Q: A tyrosine on one of the target's strands meets all three CDR loops of the starting nanobody. The target is a gamma-glutamylcyclotransferase AIG2-like domain-containing protein from Methylophaga.

Target: MTEQNTYLFVYGTLMKDTNHSMAQLLTKHSEFICRASMQGQLYLIDYYPGAILSESKDDIVYGELYKLSNASWVLSQLDDYEECSSSFPEPHEYQRQLITIQTHAADFSLTLAWAYLYQYPLNNKPRIKNGQFEVRYTDTK

Starting nanobody: QLQLVESGGGLVQAGGSMRLSCAASRNITPYKMGWHRQAPGKQRELVAKIHSSYPLYADSVKGRFTISRDNTKNTVYLQMNSLKVEDTAVYYCAARDMVEGGRYWGQGTQVTVSS

Structure prediction before any mutation:
């Protein structure tokens, strides 16, 4: 059931306007479906994002929804990249979870999709209050 | 292109200590840094990594090894105490680019722990 889900929600460096190697892998092995959002809070972890779930309806994280063409293999590659596969010691910085996603297509439907949610402390990390990760945050020059 | 050069390896008696250094060719602040090792006939395994100031260790080295970074010197260290014969391996410095997704490896330094 949940392991058969082929949808992935991305909210950061994996979005299609980035030059990230895993975004390129995603482009090759998935179909962009629509813009979407999750009920959550977005933080800037140095220069890359981390999202957590929120009980507040006002907390929104914007991103993109993809349908994976070879979901098991793609997710295994992403788990290894995120260092949350079984070959990496815990605690993991990100955990892949199946979450409810609001699509921003004409039907405004809800769907279940995989997402990588942040697990480390956020005490000193700035919140991105508008919930939108921007490529300029990755400029280290 | 980030280049990483390890130093400090060599021969050490069991129970001894050794400190490895990894010099980077540019600013390491945007990278996640770590140490991996590969013993003969085994897969390369994570030894330690450091995210900002939060270190994480493989169970086999907890309490004996300490990873640290000095961003002003573009250098990462691995302090290895209470060394065991089982710690014998080639140790690799690693950097992970969270923006572009690349991984960078040093050439490795041999650590040999004699009984």
């Amino acid at each position: 059931m949940t392991e058969q889900n082929t949808y992935l929600f991305v909210y950061g460096t994996l979005m299609k306007d980035t030059n990230h190697s895993m975004a390129q892998l995603l482009t090759k092995h998935s179909e962009f479906i629509c813009r979407a959002s999750m009920q959550g809070q977005l933080y800037l972890i140095d220069y890359y994002p981390g999202a957590i779930l929120s009980e507040s309806k006002d907390d929104i994280v914007y991103g993109e929804l993809y349908k994976l063409s070879n979901a098991s293999w793609v997710l295994s590659q992403l788990d290894d990249y995120e260092e949350c596969s079984s070959s990496f010691p815990e605690p993991h910085e990100y955990q892949r979870q199946l979450i409810t996603i609001q699509t921003h297509a004409a039907d405004f439907s809800l769907t279940l999709a995989w997402a990588y949610l942040y697990q480390y402390p956020l005490n000193n990390k700035p919140r991105i209050k508008n919930g939108q990760f921007e490529v300029r945050y990755t400029d280290t020059k | 292109q980030l280049q990483l050069v390890e130093s400090g390896g060599g021969l050490v008696q069991a129970g001894g200590s050794m400190r490895l250094s990894c010099a980077a060719s540019r600013n390491i602040t945007p990278y996640k840094m770590g140490w991996h090792r590969q013993a003969p006939g085994k897969q390369r395994e994570l030894v330690a990594k450091i995210h900002s100031s939060y270190p994480l260790y493989a169970d086999s080295v907890k309490g004996r090894f300490t990873i640290s970074r000095d961003n002003t010197k573009n250098t990462v260290y691995l302090q290895m105490n209470s060394l065991k014969v089982e710690d014998t391996a080639v140790y690799y410095c690693a950097a992970r680019d969270m923006v572009e997704g690349g991984r960078y490896w040093g050439q490795g330094t041999q650590v040999t722990v004699s009984s």

How should I read the trials?

A: Structures and outcomes alike are computed, so experiments might tell a different story. Numbering is sequential along each chain, with no antibody scheme, making that tyrosine Tyr48. Each trial alters the incumbent, the best binder so far, and is compared with it.

Q: Give me a call on H51A/R96Q/D97N/G101K: keep, cut, or indifferent?

A: His51 hydrogen-bonds to target Tyr48 and Glu93, and Arg96 to target Tyr81's backbone while salt-bridging Glu83. Asp97 grazes target Tyr81, and Gly101's backbone bonds to target Ser21. Cut; predicted binding worsens greatly. No reliable pose emerges, so the cause is unclear.

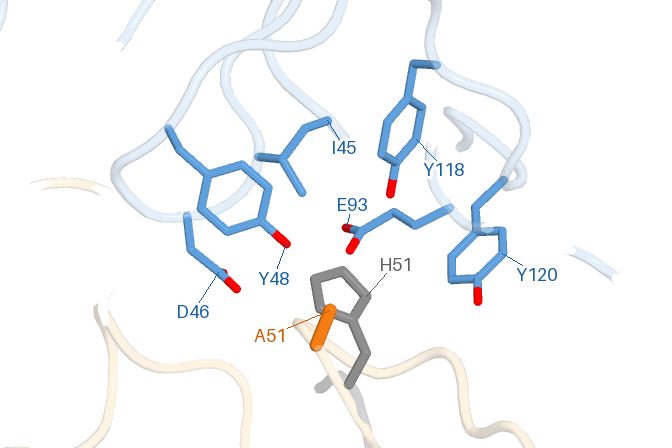
H51A near target Tyr48 and Glu93, with the old side chain gray, the new orange and the target blue. The close-ups each come from a single predicted structure, whose polar contacts are dashed; the text counts only contacts that most of the models share.

Q: Label Y31W/R96K/G101A/R103H as gain, loss, or neutral.

A: Tyr31 has no steady partner, Gly101 meets target Ser21, and both arginines pair with target Glu83. A predicted loss, without a dependable pose. Lysine and histidine may engage that carboxylate less well than two arginines.

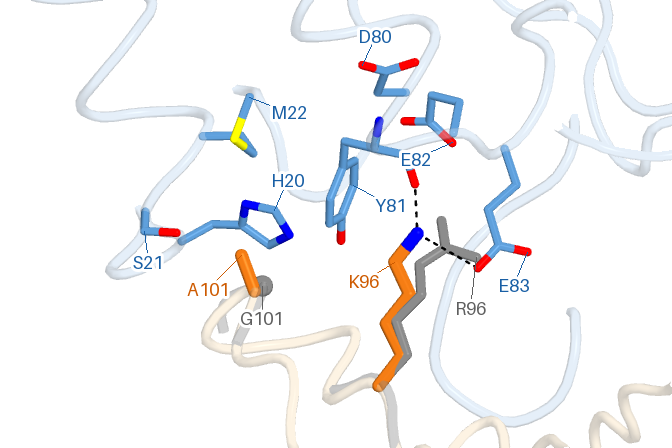
R96K/G101A near target Ser21, Tyr81 and Glu83.

Q: Verdict on R96Y/G102E?

A: Arg96 holds target Tyr81 and Glu83, while Gly102 holds nothing steadily. Detrimental, by prediction. Placement is uncertain, but removing a positive charge and adding a negative one plausibly suits this acidic patch poorly.

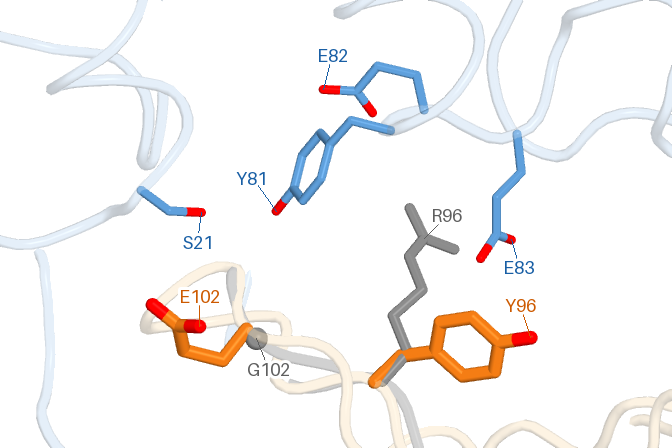
R96Y/G102E near target Ser21, Glu82 and Glu83.

Q: Keep, cut, or indifferent on P30Y/H51K/R96Y/G101M?

A: Pro30 rests against target Tyr47 and Thr140; the other three reach target Tyr48, Glu83 and Ser21, respectively. Cut; modelled binding falls sharply. The complex is unresolved, though losing Arg96's salt bridge is again a suspect.

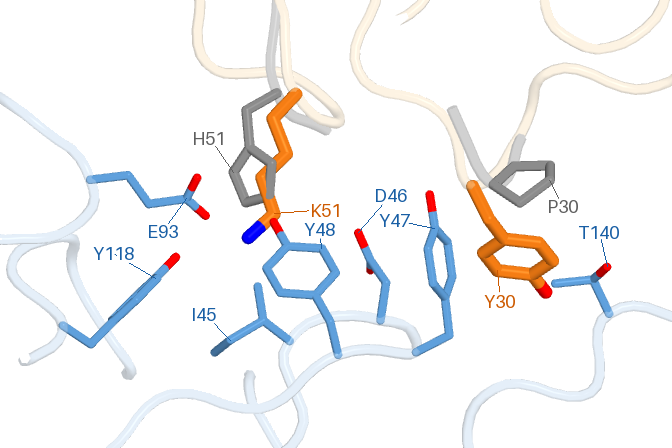
H51K/P30Y overlaid on the earlier pose, near target Tyr47, Tyr48 and Glu93.

Q: Is P30K/R96Y/E100R/G101Y a gain, a loss, or neutral?

A: Pro30 touches target Tyr47, Arg96 pairs with target Glu83, and Glu100 and Gly101 make backbone hydrogen bonds to target Ser21. A large predicted loss. With no trustworthy pose and Arg96 gone again, the other substitutions cannot be judged individually.

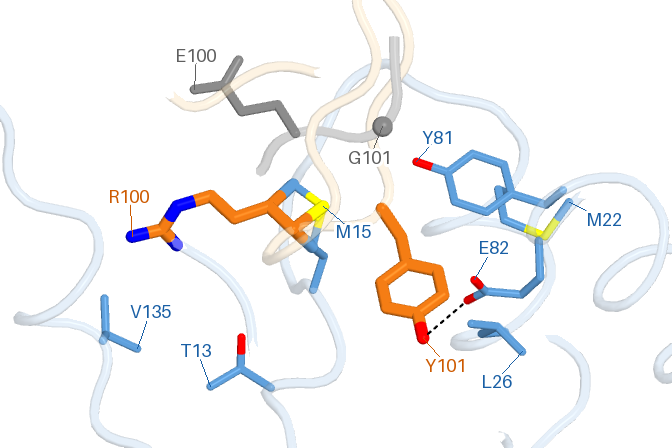
G101Y/E100R near target Met22, Tyr81 and Glu82.

Q: Your verdict on Y31W/K32Y/H51L/D97F?

A: Lys32 and His51 both engage target Tyr48 and Glu93, whereas Tyr31 and Asp97 touch little. Strongly detrimental to predicted binding. No clear pose results even with Arg96 present; removing Lys32's salt bridge may contribute.

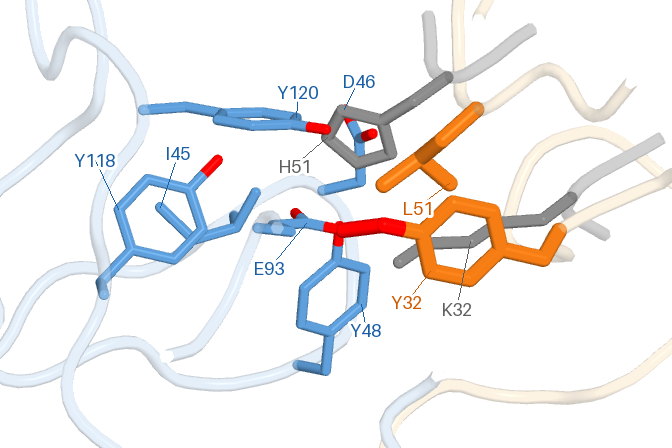
H51L/K32Y near target Tyr48, Glu93 and Tyr120.

Q: What is the call on S52I/D97L/V99T/G101M?

A: Ser52 skims target Asp46 and Lys125, Asp97 skims target Tyr81, and Val99 and Gly101 meet target Thr138 and Ser21. Cut; expected binding is far worse. The binder has no settled position, so contacts cannot explain why.

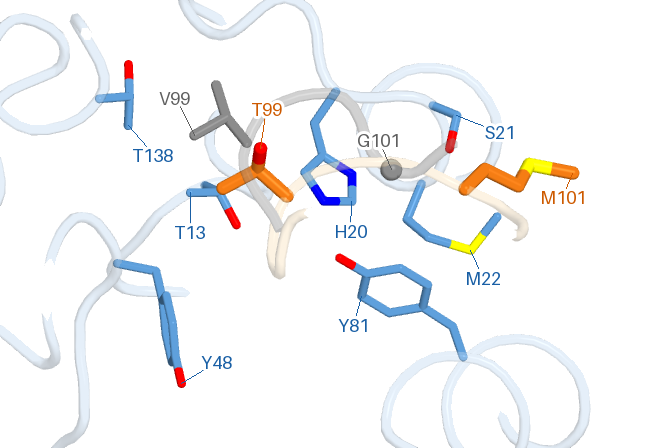
G101M/V99T overlaid on the earlier pose, near target Ser21 and Thr138.

Q: Gain, loss, or neutral for V99L/G102E?

A: Val99 leans on target Thr138, and Gly102 lacks a stable partner. Neutral in the prediction, so the starting design stays. Leu99 lies against target Tyr47 and Tyr137, apparently an even trade, and Glu102 brushes target Ser21. Tolerance of G102E here points toward R96Y as the problem in their earlier pairing.

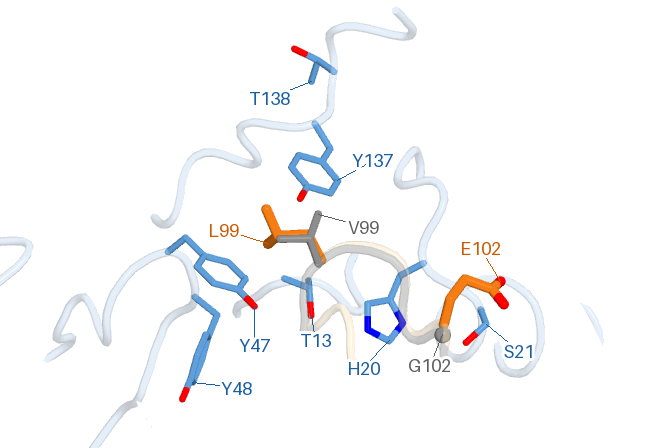
V99L/G102E near target Ser21, Tyr47 and Tyr137.

Q: Verdict on L56F/E100D?

A: Leu56 lightly touches target Pro89, Glu90, Pro91 and Tyr120, and Glu100 bonds backbone to backbone with target Ser21. Detrimental, as modelled. The pose is uncertain, but phenylalanine may be too bulky beside those prolines.

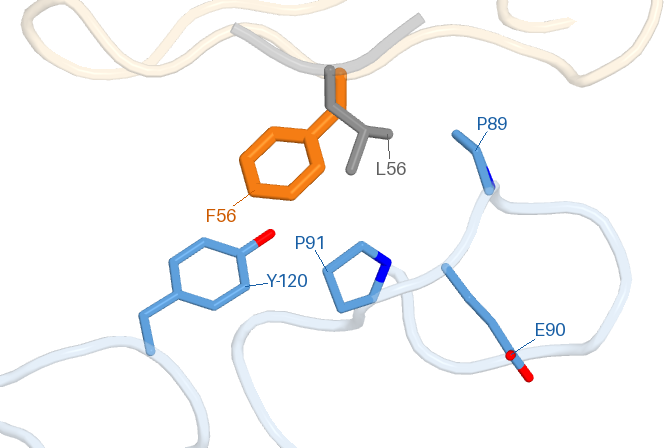
L56F near target Pro89, Pro91 and Tyr120.

Q: Give me a call on K32A/E100Q.

A: Lys32 lies along target Tyr48 and pairs with Glu93, while Glu100 meets target Ser21. Cut; predicted binding worsens. No convincing pose appears. Alanine cannot form the salt bridge, making K32A the likelier cause, though it is not isolated.

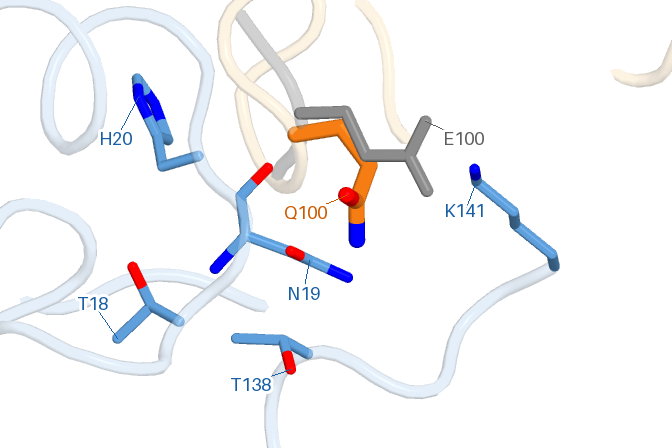
E100Q near target His20, Thr138 and Lys141.

Q: How would you label P30K/H51V/L56V/G101Y?

A: Pro30 touches target Tyr47, His51 bonds to target Tyr48 and Glu93, Leu56 grazes the target's proline loop, and Gly101 bonds to target Ser21. A large predicted gain, and this becomes the incumbent.

Val51 fits against target Glu93 and Tyr120, and Val56 against target Pro89, Pro91 and Tyr120. Compact valines may let CDR2 settle closer, since Tyr54 now meets target Pro91 and Tyr120 and Ser52 bonds to target Lys125. Lys30 retains target Tyr47, while Tyr101 keeps the backbone bond and adds target Met22. P30K and G101Y also appeared in a losing combination, so credit belongs to the set.

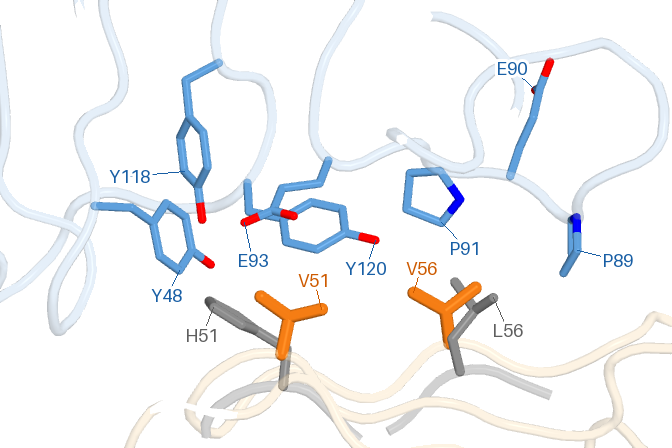
H51V/L56V near target Pro89, Pro91, Glu93 and Tyr120.

Q: Verdict on M98Q/E100N?

A: Met98 rests on target Tyr48, and Glu100 now only skims target His20 and Ser21. Beneficial, by prediction; both carry forward. Gln98 preserves the Tyr48 contact and hydrogen-bonds to target Glu82, with a backbone bond to target Thr13, while Val99 gains target Tyr47. Asn100 stays peripheral, so glutamine's polar tip is the likelier contributor.

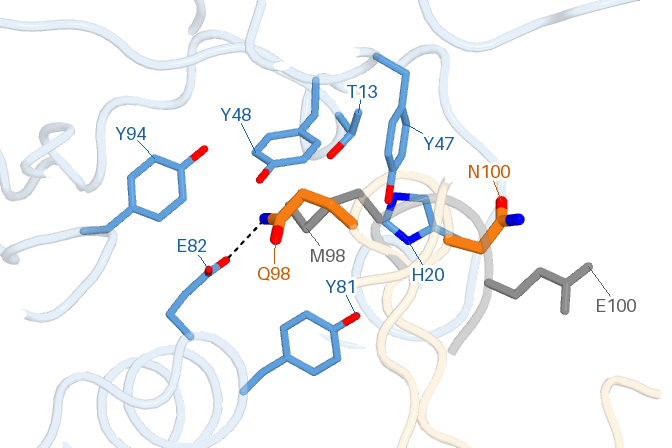
M98Q/E100N near target Thr13, Tyr48 and Glu82.

Q: Keep, cut, or indifferent on D97N/V99Y/G102Y/R103K?

A: In this incumbent, Asp97 and Gly102 make backbone bonds to target Tyr81, Val99 contacts target His20, Tyr47 and Thr138, and Arg103 grazes target Asp80 and Tyr81. Cut; computed binding worsens greatly. Tyr99 finds new partners, including target Thr13, Tyr81 and Arg136, but positions 97 and 102 lose their bonds and Gln98 releases target Thr13. The added bulk may distort CDR3.

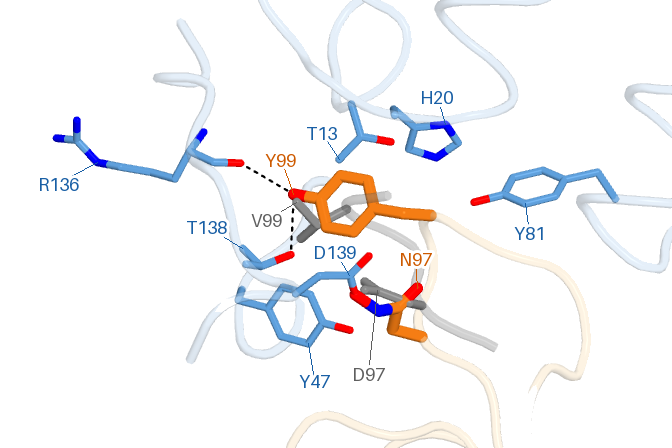
V99Y/D97N near target His20, Tyr81 and Thr138.

Q: Label K49P/G102K as gain, loss, or neutral.

A: Lys49 salt-bridges target Glu83, and Gly102 bonds to target Tyr81. A predicted loss. Both interactions vanish, Pro49 merely brushes target Pro89, and Tyr54 leaves target Pro91. Proline may also disturb the binder's strand, but either substitution could be responsible.

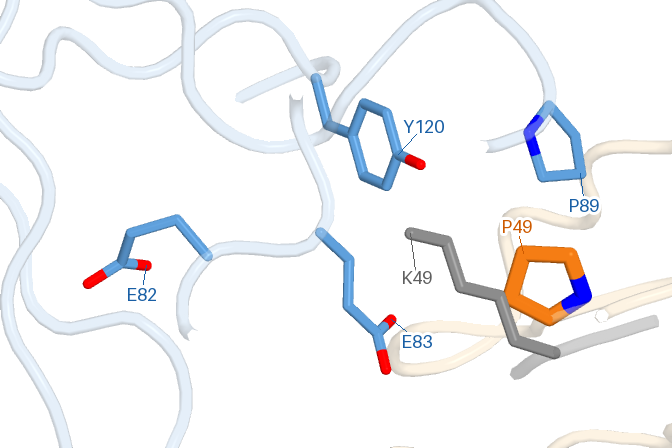
K49P near target Glu83 and Pro89.

Q: And the verdict on K30P/Y54I/Q98R/G102E?

A: Lys30 has a backbone bond to target Tyr47, Tyr54 covers target Pro91, Tyr120 and Pro121, Gln98 bonds to target Thr13 and Glu82, and Gly102 to target Tyr81. Strongly detrimental, as modelled. Arg98 salt-bridges target Glu82 and Glu102 keeps the backbone bond, but the Tyr47 and Thr13 bonds and Tyr54's Pro91 contact disappear. The new charge pair apparently cannot compensate.

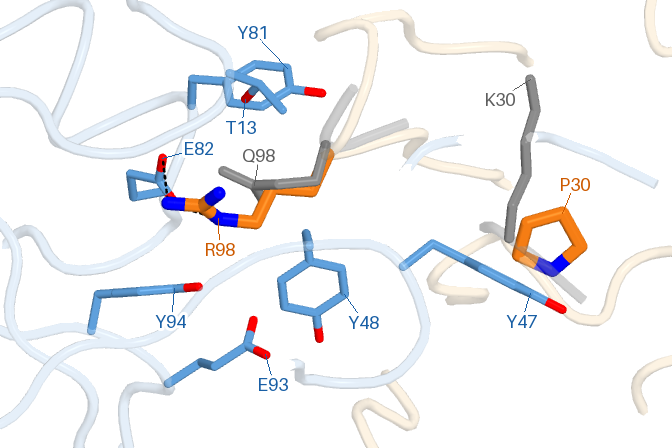
Q98R/K30P near target Tyr47, Tyr48 and Glu82.

Q: Your call on D97G/R103I?

A: Asp97's backbone bonds to target Tyr81, which Arg103 only brushes. Cut; predicted binding drops steeply. Neither replacement holds the target, Gln98 loses its hydrogen bonds, and Leu46 leaves target Phe88. The original pair may support CDR3's shape, which glycine could loosen.

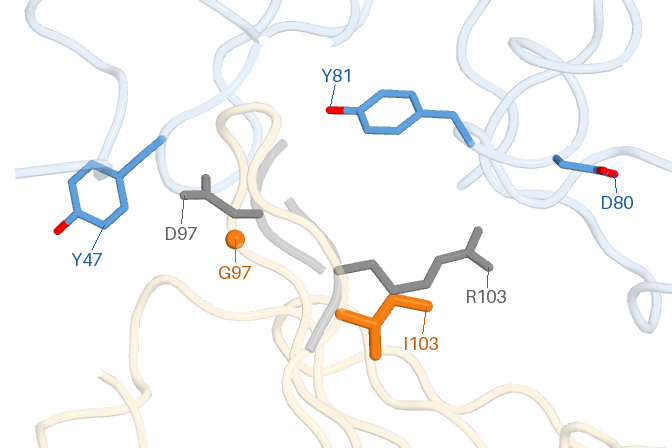
R103I/D97G near target Tyr47, Asp80 and Tyr81.

Q: Which design is best overall?

A: The one carrying P30K/H51V/L56V/M98Q/E100N/G101Y, predicted to bind far better than the start, with a confidently modelled interface.

Its sequence: QLQLVESGGGLVQAGGSMRLSCAASRNITKYKMGWHRQAPGKQRELVAKIVSSYPVYADSVKGRFTISRDNTKNTVYLQMNSLKVEDTAVYYCAARDQVNYGRYWGQGTQVTVSS

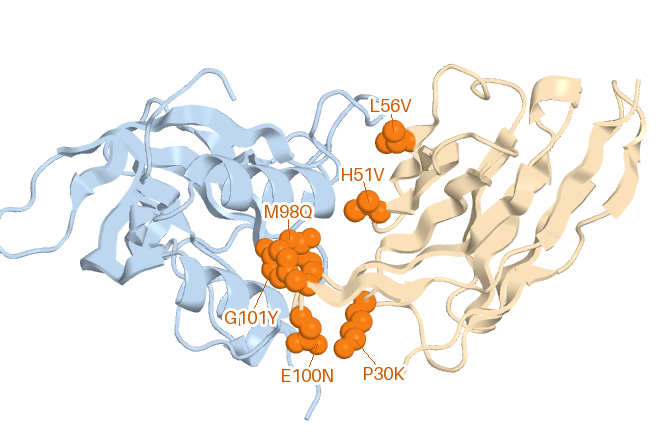
The whole final complex, target pale blue and binder pale orange, with side chains that differ from the start as orange spheres.

Q: What does this target want from a binder?

A: The predictions favor positive side chains facing its acids: binder Lys32 at target Glu93, and binder Lys49 and Arg96 at target Glu83. Against the target's prolines and Tyr120, they favor compact valines at 51 and 56 alongside aromatic Tyr54. In CDR3, they favor glutamine at 98, linking target Tyr48 and Glu82, and tyrosine at 101 against target Leu14, His20, Met22 and Tyr81.

They argue against removing those positive charges, replacing binder Asp97, or crowding CDR3 at the expense of its backbone bonds to target Tyr81. Every trial combines substitutions, so each single-position preference remains an inference.